# Mutating a minibinder against a phage CI repressor

The surface this binder covers combines an exposed beta-strand edge, a patch of aliphatic and methionine side chains bordered by charges, and the side of a helix. It belongs to the bacteriophage CI repressor protein from Campylobacter sp. FOBRC14.

Target sequence: MTKKEFDDTLKRLSLSRQEFCKITGLAYSTVSNWNDEKLPLPSWVDSWLVNYERSSSYDEIKRQILKIECPKNSIILSMADTNEHIIVEKKEPKVGDKVVVMNDAQMSVKEYPAKGEIIGVVVQILKK

Starting binder: SEEEVDRAIDLLIDLLEAALRRGIPVFIYAVLVIGGRRIEEFVMGSRREQRRFLRRLRRIRRRRRARR

Folding the sequences together gives this model.
Amino acid sequence: MTKKEFDDTLKRLSLSRQEFCKITGLAYSTVSNWNDEKLPLPSWVDSWLVNYERSSSYDEIKRQILKIECPKNSIILSMADTNEHIIVEKKEPKVGDKVVVMNDAQMSVKEYPAKGEIIGVVVQILKK
Amino acid sequence: SEEEVDRAIDLLIDLLEAALRRGIPVFIYAVLVIGGRRIEEFVMGSRREQRRFLRRLRRIRRRRRARR
């Protein structure tokens, strides 16, 4: 995402740079210093803005998740840029398991063995 | 089971710590049943919400470990 695309997206969303900083927890100077040549925007910013655009559907996402009969002591993750909810457990992965992995500024589902920080094993995938 | 609760708490702490360290927004719905109490938490990817929930989970884990 370029700096121009970022600024244009904020305008389209009626979101000020100050509000973006408040919500994300970034310092205003950090955002102001981004430039395409020497300090490009972090890769997560694009997916964050996609999720924010869907924030008018925050209550819709919550309704979808609450329709799921969530098992006791379970975690449902909703990925901002996918049409899936996933149920995740902390357990030892086996070859072929789907796992939640964090690499740099990206969280994704990959098949074990996978590179990156493995957070947990996906035990169920649900469409939104 | 108490073991399932502890695994769920550990998973959430690991997830939130990794997400905060990396600046990754996560959308989490968590259901914990502790001593017959149902705890439901919805986190919408804000760092403030992530930190708040992380602090709460750490308190719960500390309390549970002290009772053993």
């Amino acid at each position: 995402m370029t700096k121009k695309e970022f600024d244009d997206t904020l305008k389209r969303l009626s979101l000020s740079r100050q509000e973006f900083c408040k919500i994300t927890g970034l310092a205003y100077s950090t955002v102001s210093n981004w430039n395409d040549e020497k300090l490009p925007l972090p890769s997560w910013v694009d997916s964050w803005l996609v999720n924010y655009e869907r924030s008018s559907s925050y209550d819709e996402i919550k309704r979808q998740i609450l329709k799921i009969e969530c098992p006791k002591n379970s975690i449902i993750l909703s990925m901002a840029d996918t049409n899936e909810h996933i149920i995740v457990e902390k357990k030892e992965p086996k070859v072929g398991d789907k796992v939640v992995v964090m690499n740099d500024a990206q969280m994704s589902v990959k098949e074990y063995p996978a590179k990156g920080e493995i957070i947990g094993v996906v035990v169920q995938i649900l469409k939104k | 089971s108490e073991e399932e609760v502890d695994r769920a708490i550990d998973l959430l702490i690991d997830l939130l710590e990794a997400a905060l360290r990396r600046g990754i927004p996560v959308f989490i719905y968590a259901v914990l049943v502790i001593g017959g109490r149902r705890i439901e938490e919805f986190v919408m990817g804000s760092r403030r919400e992530q930190r708040r929930f992380l602090r709460r989970l750490r308190r719960i884990r500390r309390r549970r470990r002290a009772r053993r």

The 68-residue binder lays its first helix over the patch, pairs its first strand with the target's strand, and rests its second strand against the target's helix. All structures and binding outcomes here are computed, with nothing measured at the bench. Each variant is built from and compared with the best design so far, called the template. Mutations are always in the binder.

## E4->Y + Y29->R

Q: E4, in the first helix, grazes target N73. Y29, in the first strand, lies against target I65, L66 and I76. What do tyrosine and arginine do in their places?

A: The pair is predicted to be deleterious, and the template stays. No reliable pose emerges, so contacts cannot show which mutation is responsible.

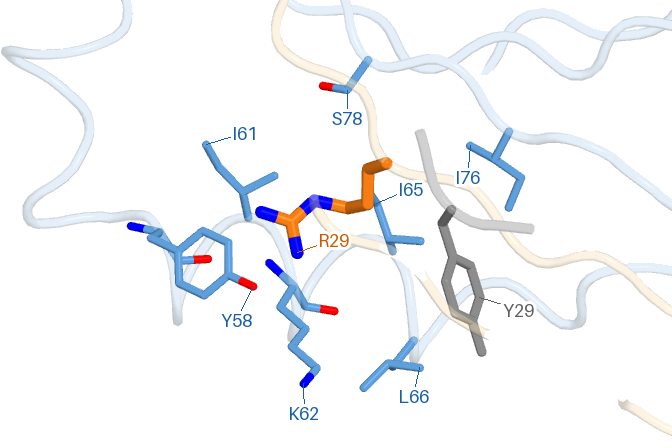
Y29->R is overlaid on the earlier pose near target I65, L66 and I76, with the old side chain gray, the new one orange and target residues blue. Throughout, dashed lines are the polar contacts of just the one model drawn; some don't hold up in repeat predictions, and the text doesn't count them.

## R7->E + D14->Y

Q: On the first helix, R7 brushes target K90 and D14 forms a salt bridge with it. What follows from glutamate at 7 and tyrosine at 14?

A: The predicted effect is strongly negative, with no dependable pose. Losing the salt bridge may contribute, since tyrosine lacks the charge.

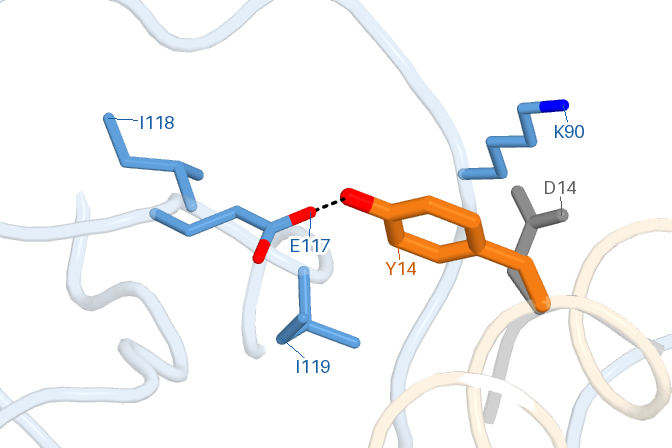
D14->Y is shown with target K90, E117 and I119.

## R7->L + L32->I

Q: R7 only just reaches target K90, and first-strand L32 skims target N73. How do leucine at 7 and isoleucine at 32 fare?

A: This is a poorer predicted binder, and its placement is uncertain. Such faint original contacts do not explain the decline.

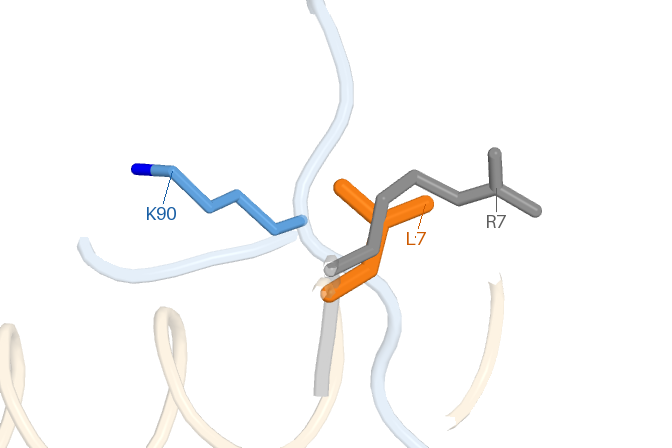
R7->L appears beside target K90.

## E4->K + L12->R

Q: E4 lies near target N73, while L12, on the same helix, rests on target I75. What if both become positively charged?

A: The change is predicted to be harmful, so the starting design remains the template. No pose is trustworthy, but arginine plausibly suits the nonpolar I75 less well than leucine does. Position 4 could also contribute.

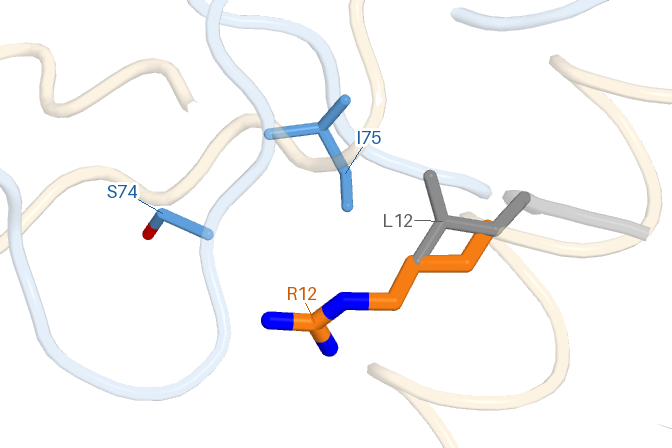
L12->R is overlaid on the earlier pose by target S74 and I75.

## V31->N + M44->N

Q: First-strand V31 touches target C70 and pairs backbones with target N73 and S74. Second-strand M44 meets target Y58. What does asparagine do at both sites?

A: The pair is predicted to be beneficial and becomes the template. N31 keeps the backbone bonds without the C70 packing, and N44 still meets Y58. Binder F27 gains target I61, while binder A8 leaves N73. The sheet may settle more favorably, though neither mutation can be credited alone.

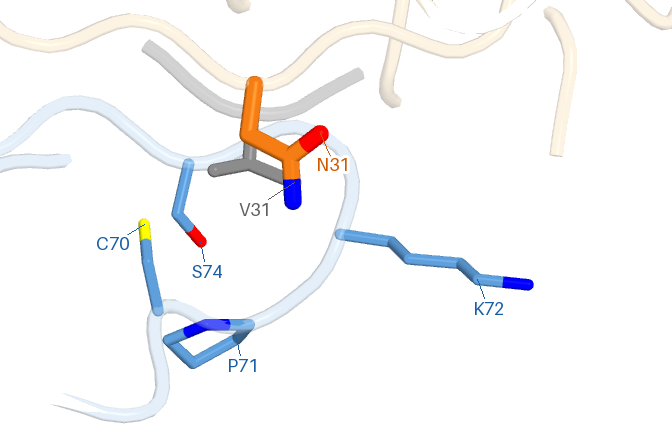
V31->N is shown among target C70, P71, K72 and S74.

## F27->P + N44->W + G45->A

Q: First-strand F27 contacts target Y58 and I61 and pairs backbones with target S78. N44 also touches Y58, and loop residue G45 grazes target W48. What happens with proline, tryptophan and alanine?

A: The variant is a far poorer predicted binder, with no convincing pose. Proline lacks an amide hydrogen and could disrupt the strand pairing, although the other mutations' added bulk may matter too.

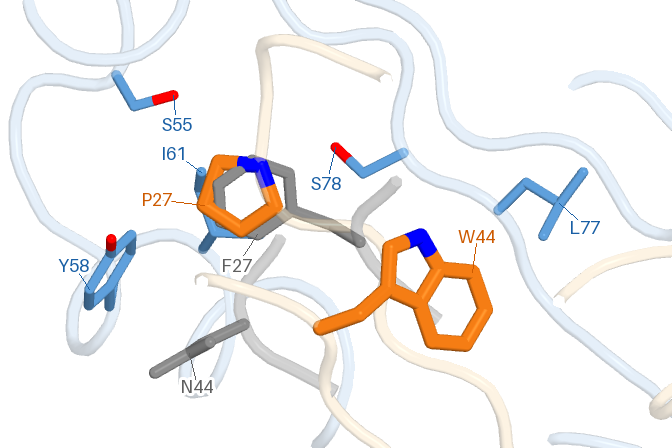
F27->P + N44->W is overlaid on the earlier pose near target Y58, I61 and S78.

## N31->R + R48->K

Q: N31 bonds with the backbone of target N73 and S74, and second-helix R48 brushes target T24 and G25. How do arginine at 31 and lysine at 48 compare?

A: The predicted effect is negative, and the template stands. R31 retains the backbone bonds, while K48 has no lasting contact. One possibility is that R31 brings unwelcome positive charge near target K72.

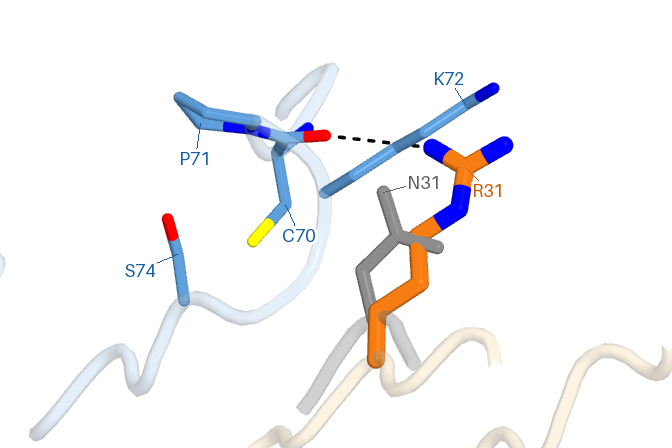
N31->R appears with target C70, P71, K72 and S74.

## Y29->I + V33->D

Q: Along the first strand, Y29 now touches target I65, C70 and I76, and V33 leans on target K72. What do isoleucine and aspartate bring?

A: They give a better predicted binder, and both carry forward. I29 keeps I65, C70 and the backbone bond with I76, while D33 adds a salt bridge to K72. That charge pairing and isoleucine's preference for strands are both plausible reasons.

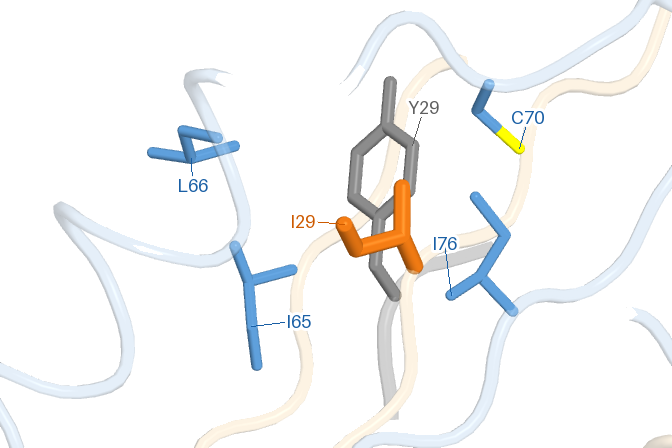
Y29->I is shown with target I65, L66, C70 and I76.

## V5->N + I29->R + A30->S

Q: First-helix V5 skims target N73, I29 sits against target I65 and C70, and neighboring A30 grazes target C70 and S74. What if all three turn polar?

A: The combination is predicted to be neutral and is not kept. R29 preserves the packing and hydrogen-bonds to the backbone of target I65, L66 and I68, while N5 and S30 make only light contact. Losses elsewhere, including binder L11 against target I75, may cancel the gains. Arginine can evidently fit at 29 in this setting.

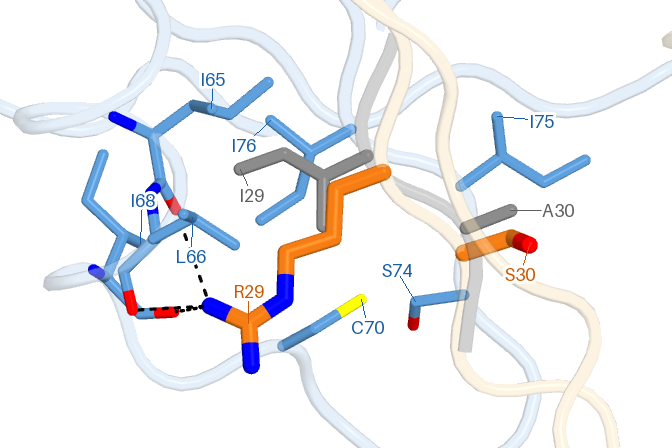
I29->R + A30->S appears with target I65, L66, I68, C70 and S74.

## A8->N + L11->A

Q: On the first helix, A8 touches target I75, and L11 nestles among target I75, V88, E89, K90 and I119. What comes of asparagine at 8 and alanine at 11?

A: The pair is predicted to be very harmful, leaving no reliable pose. Alanine is probably too short to fill leucine's pocket, though N8 may share the blame.

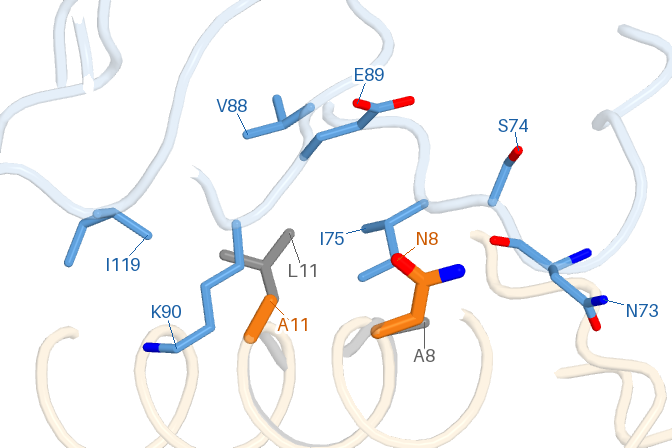
A8->N + L11->A is overlaid on the earlier pose near target I75, V88 and I119.

## A8->V + E49->Q

Q: A8 rests on target I75, while second-helix E49 has no consistent target partner. How do valine and glutamine perform?

A: The predicted effect is positive, making this the template. V8 reaches target N73, and Q49 remains unengaged. Binder R22, I24 and F42 gain contacts with target D104, M107 and L66 respectively, as binder L15 loses target L77. A small shift in seating may underlie the gain.

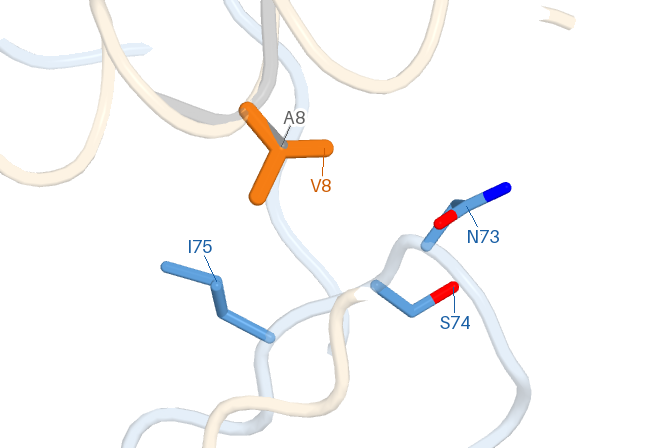
A8->V is shown by target N73, S74 and I75, with the old binder overlaid on the new pose.

## L11->Y + I29->F

Q: L11 occupies the pocket lined by target I75, V88 and I119, and I29 meets target I65 and C70. What if both become aromatic?

A: This is predicted to be strongly deleterious, and the binder cannot be placed with confidence. Tyrosine may overfill the pocket. Position 29 has already held a ring, making 11 the likelier culprit.

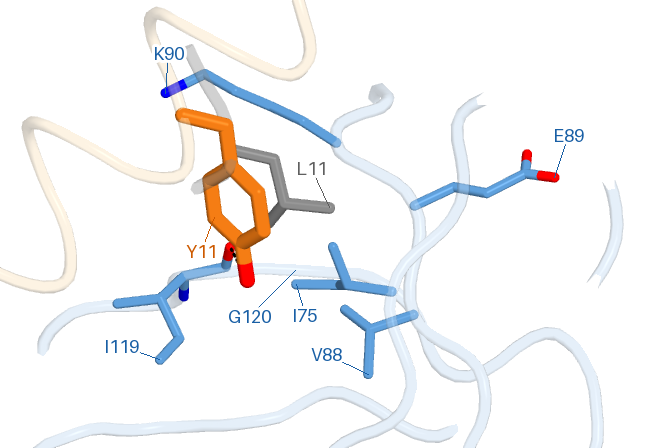
L11->Y appears among target I75, V88, K90 and I119.

## I9->V + E40->R + F42->V

Q: First-helix I9 and second-strand E40 make no steady contact, while nearby F42 spans target K62, I65 and L66. What do two valines and an arginine change?

A: The trio is predicted to be helpful and joins the template. V42 keeps I65, R40 brushes target I65, L66 and I68, and V9 stays out of the interface. Binder I29 gains target I68 and I76, and binder N44 trades a hydrogen bond to target Y58 for contact with K62. A smaller residue at 42 may let the sheet sit closer.

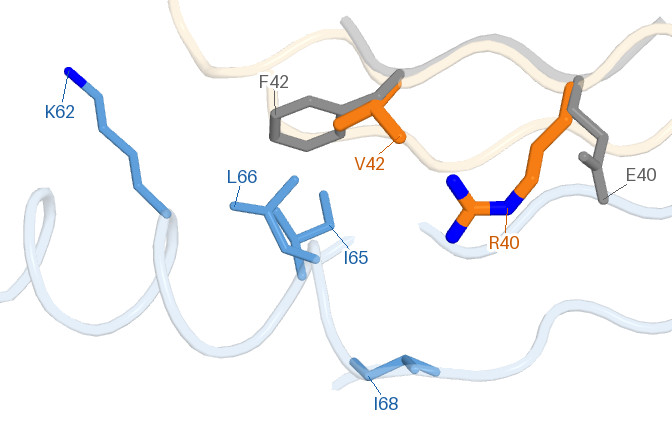
E40->R + F42->V is shown with target K62, I65, L66 and I68.

## A18->I + G23->I

Q: First-helix A18 sits against target M102, and loop residue G23 skirts target W44, S47, W48 and N51. What does isoleucine do at each?

A: The result is a much poorer predicted binder, with no dependable pose. Either site may lack room, and the loop may need glycine's flexibility.

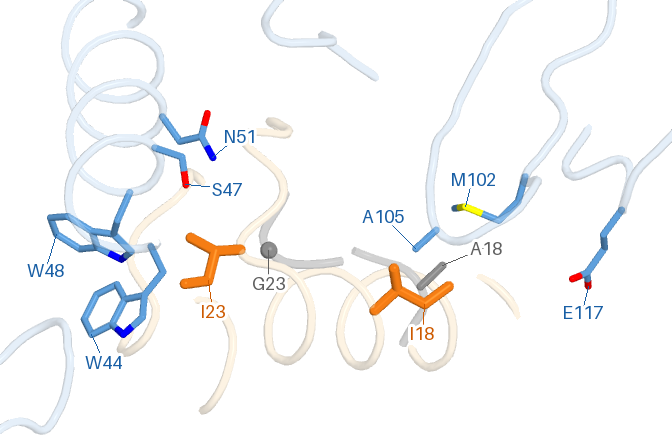
A18->I + G23->I appears with target W44, W48, N51 and M102.

## S1->Y + A18->W

Q: S1, at the binder's tip, grazes target N73, and A18 touches target M102. How do tyrosine and tryptophan fare there?

A: The predicted effect is sharply negative, and the pose is uncertain. Both variants that enlarge A18 fare badly, suggesting a tight space, though neither tests it alone.

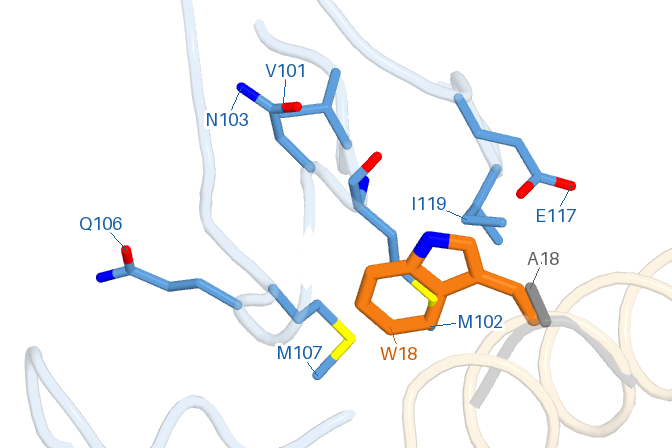
A18->W is overlaid on the earlier pose near target M102, M107 and E117.

## L15->S + A30->R

Q: First-helix L15 contacts target I119, and A30 lightly meets target C70, S74 and I75. What follows from serine and arginine?

A: They are predicted to be highly deleterious, with no convincing pose. Serine likely gives up hydrophobic packing, and arginine may crowd the paired strands.

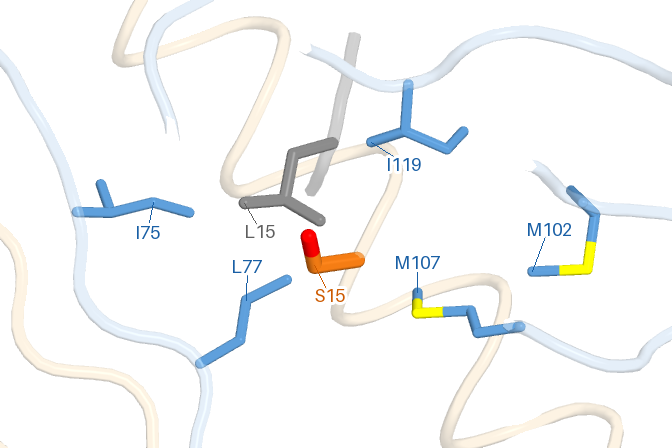
L15->S is shown with target I75, L77, M102 and I119.

## D14->E + P25->D

Q: D14 pairs with target K90, and loop residue P25 lies against target N51 and Y58. What happens with glutamate at 14 and aspartate at 25?

A: The pair is predicted to be very harmful, and the template holds. E14 keeps the salt bridge, while D25 replaces proline's packing with a hydrogen bond to Y58. Binder I29 and N44 lose target I68 and K62 respectively. Losing proline's rigidity may shift the sheet, but the longer acid at 14 is not ruled out.

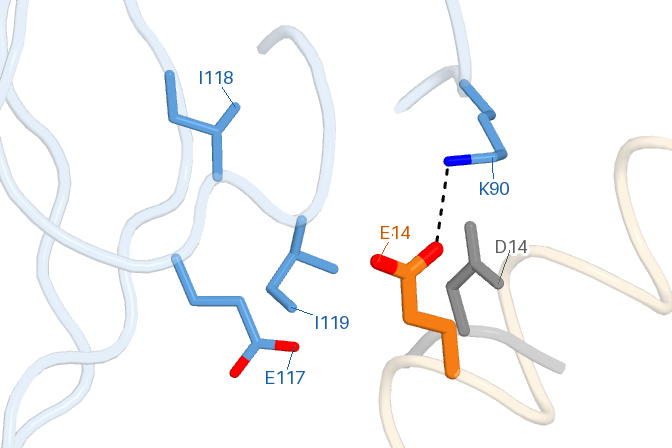
D14->E appears with target K90, E117 and I119.

## The resulting design

The best design overall is the template formed by I9->V + E40->R + F42->V, which also carries V31->N + M44->N, Y29->I + V33->D and A8->V + E49->Q. It is a far better predicted binder than the start, with a confidently modelled interface.

Final sequence: SEEEVDRVVDLLIDLLEAALRRGIPVFIIANLDIGGRRIREVVNGSRRQQRRFLRRLRRIRRRRRARR

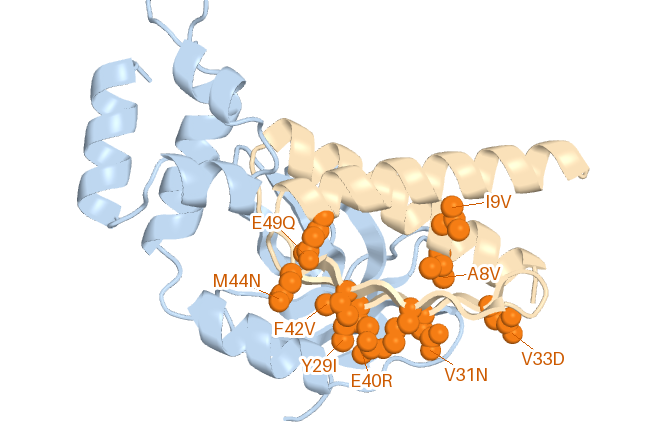
The final complex shows the target in pale blue and the binder in pale orange, with side chains that differ from the start as orange spheres.

## What this target wants

The predictions favor a binder strand whose backbone pairs with target S78, I76, S74 and N73 through positions 27, 29 and 31. The best version has phenylalanine at 27 and isoleucine at 29 against the target's helix, asparagine at 31, and aspartate at 33 facing target K72. Beside it, the modestly sized V42 and N44 meet the same helix.

On the binder's first helix, they favor leucines at 11, 12 and 15 over target I75 and I119, and a small residue at 18 against target M102. Complementary charges line the rim, with binder D14 facing target K90, and binder R21 and R22 facing target E117. In the following loop, I24, P25 and V26 supply nonpolar packing.

Because mutations always come in groups, lessons about single positions remain inferences. With that caution, the predictions argue against markedly shrinking or enlarging binder L11, making L12 or L15 polar, adding bulk at A18 or G23, replacing D14 or P25, and putting proline in the pairing strand.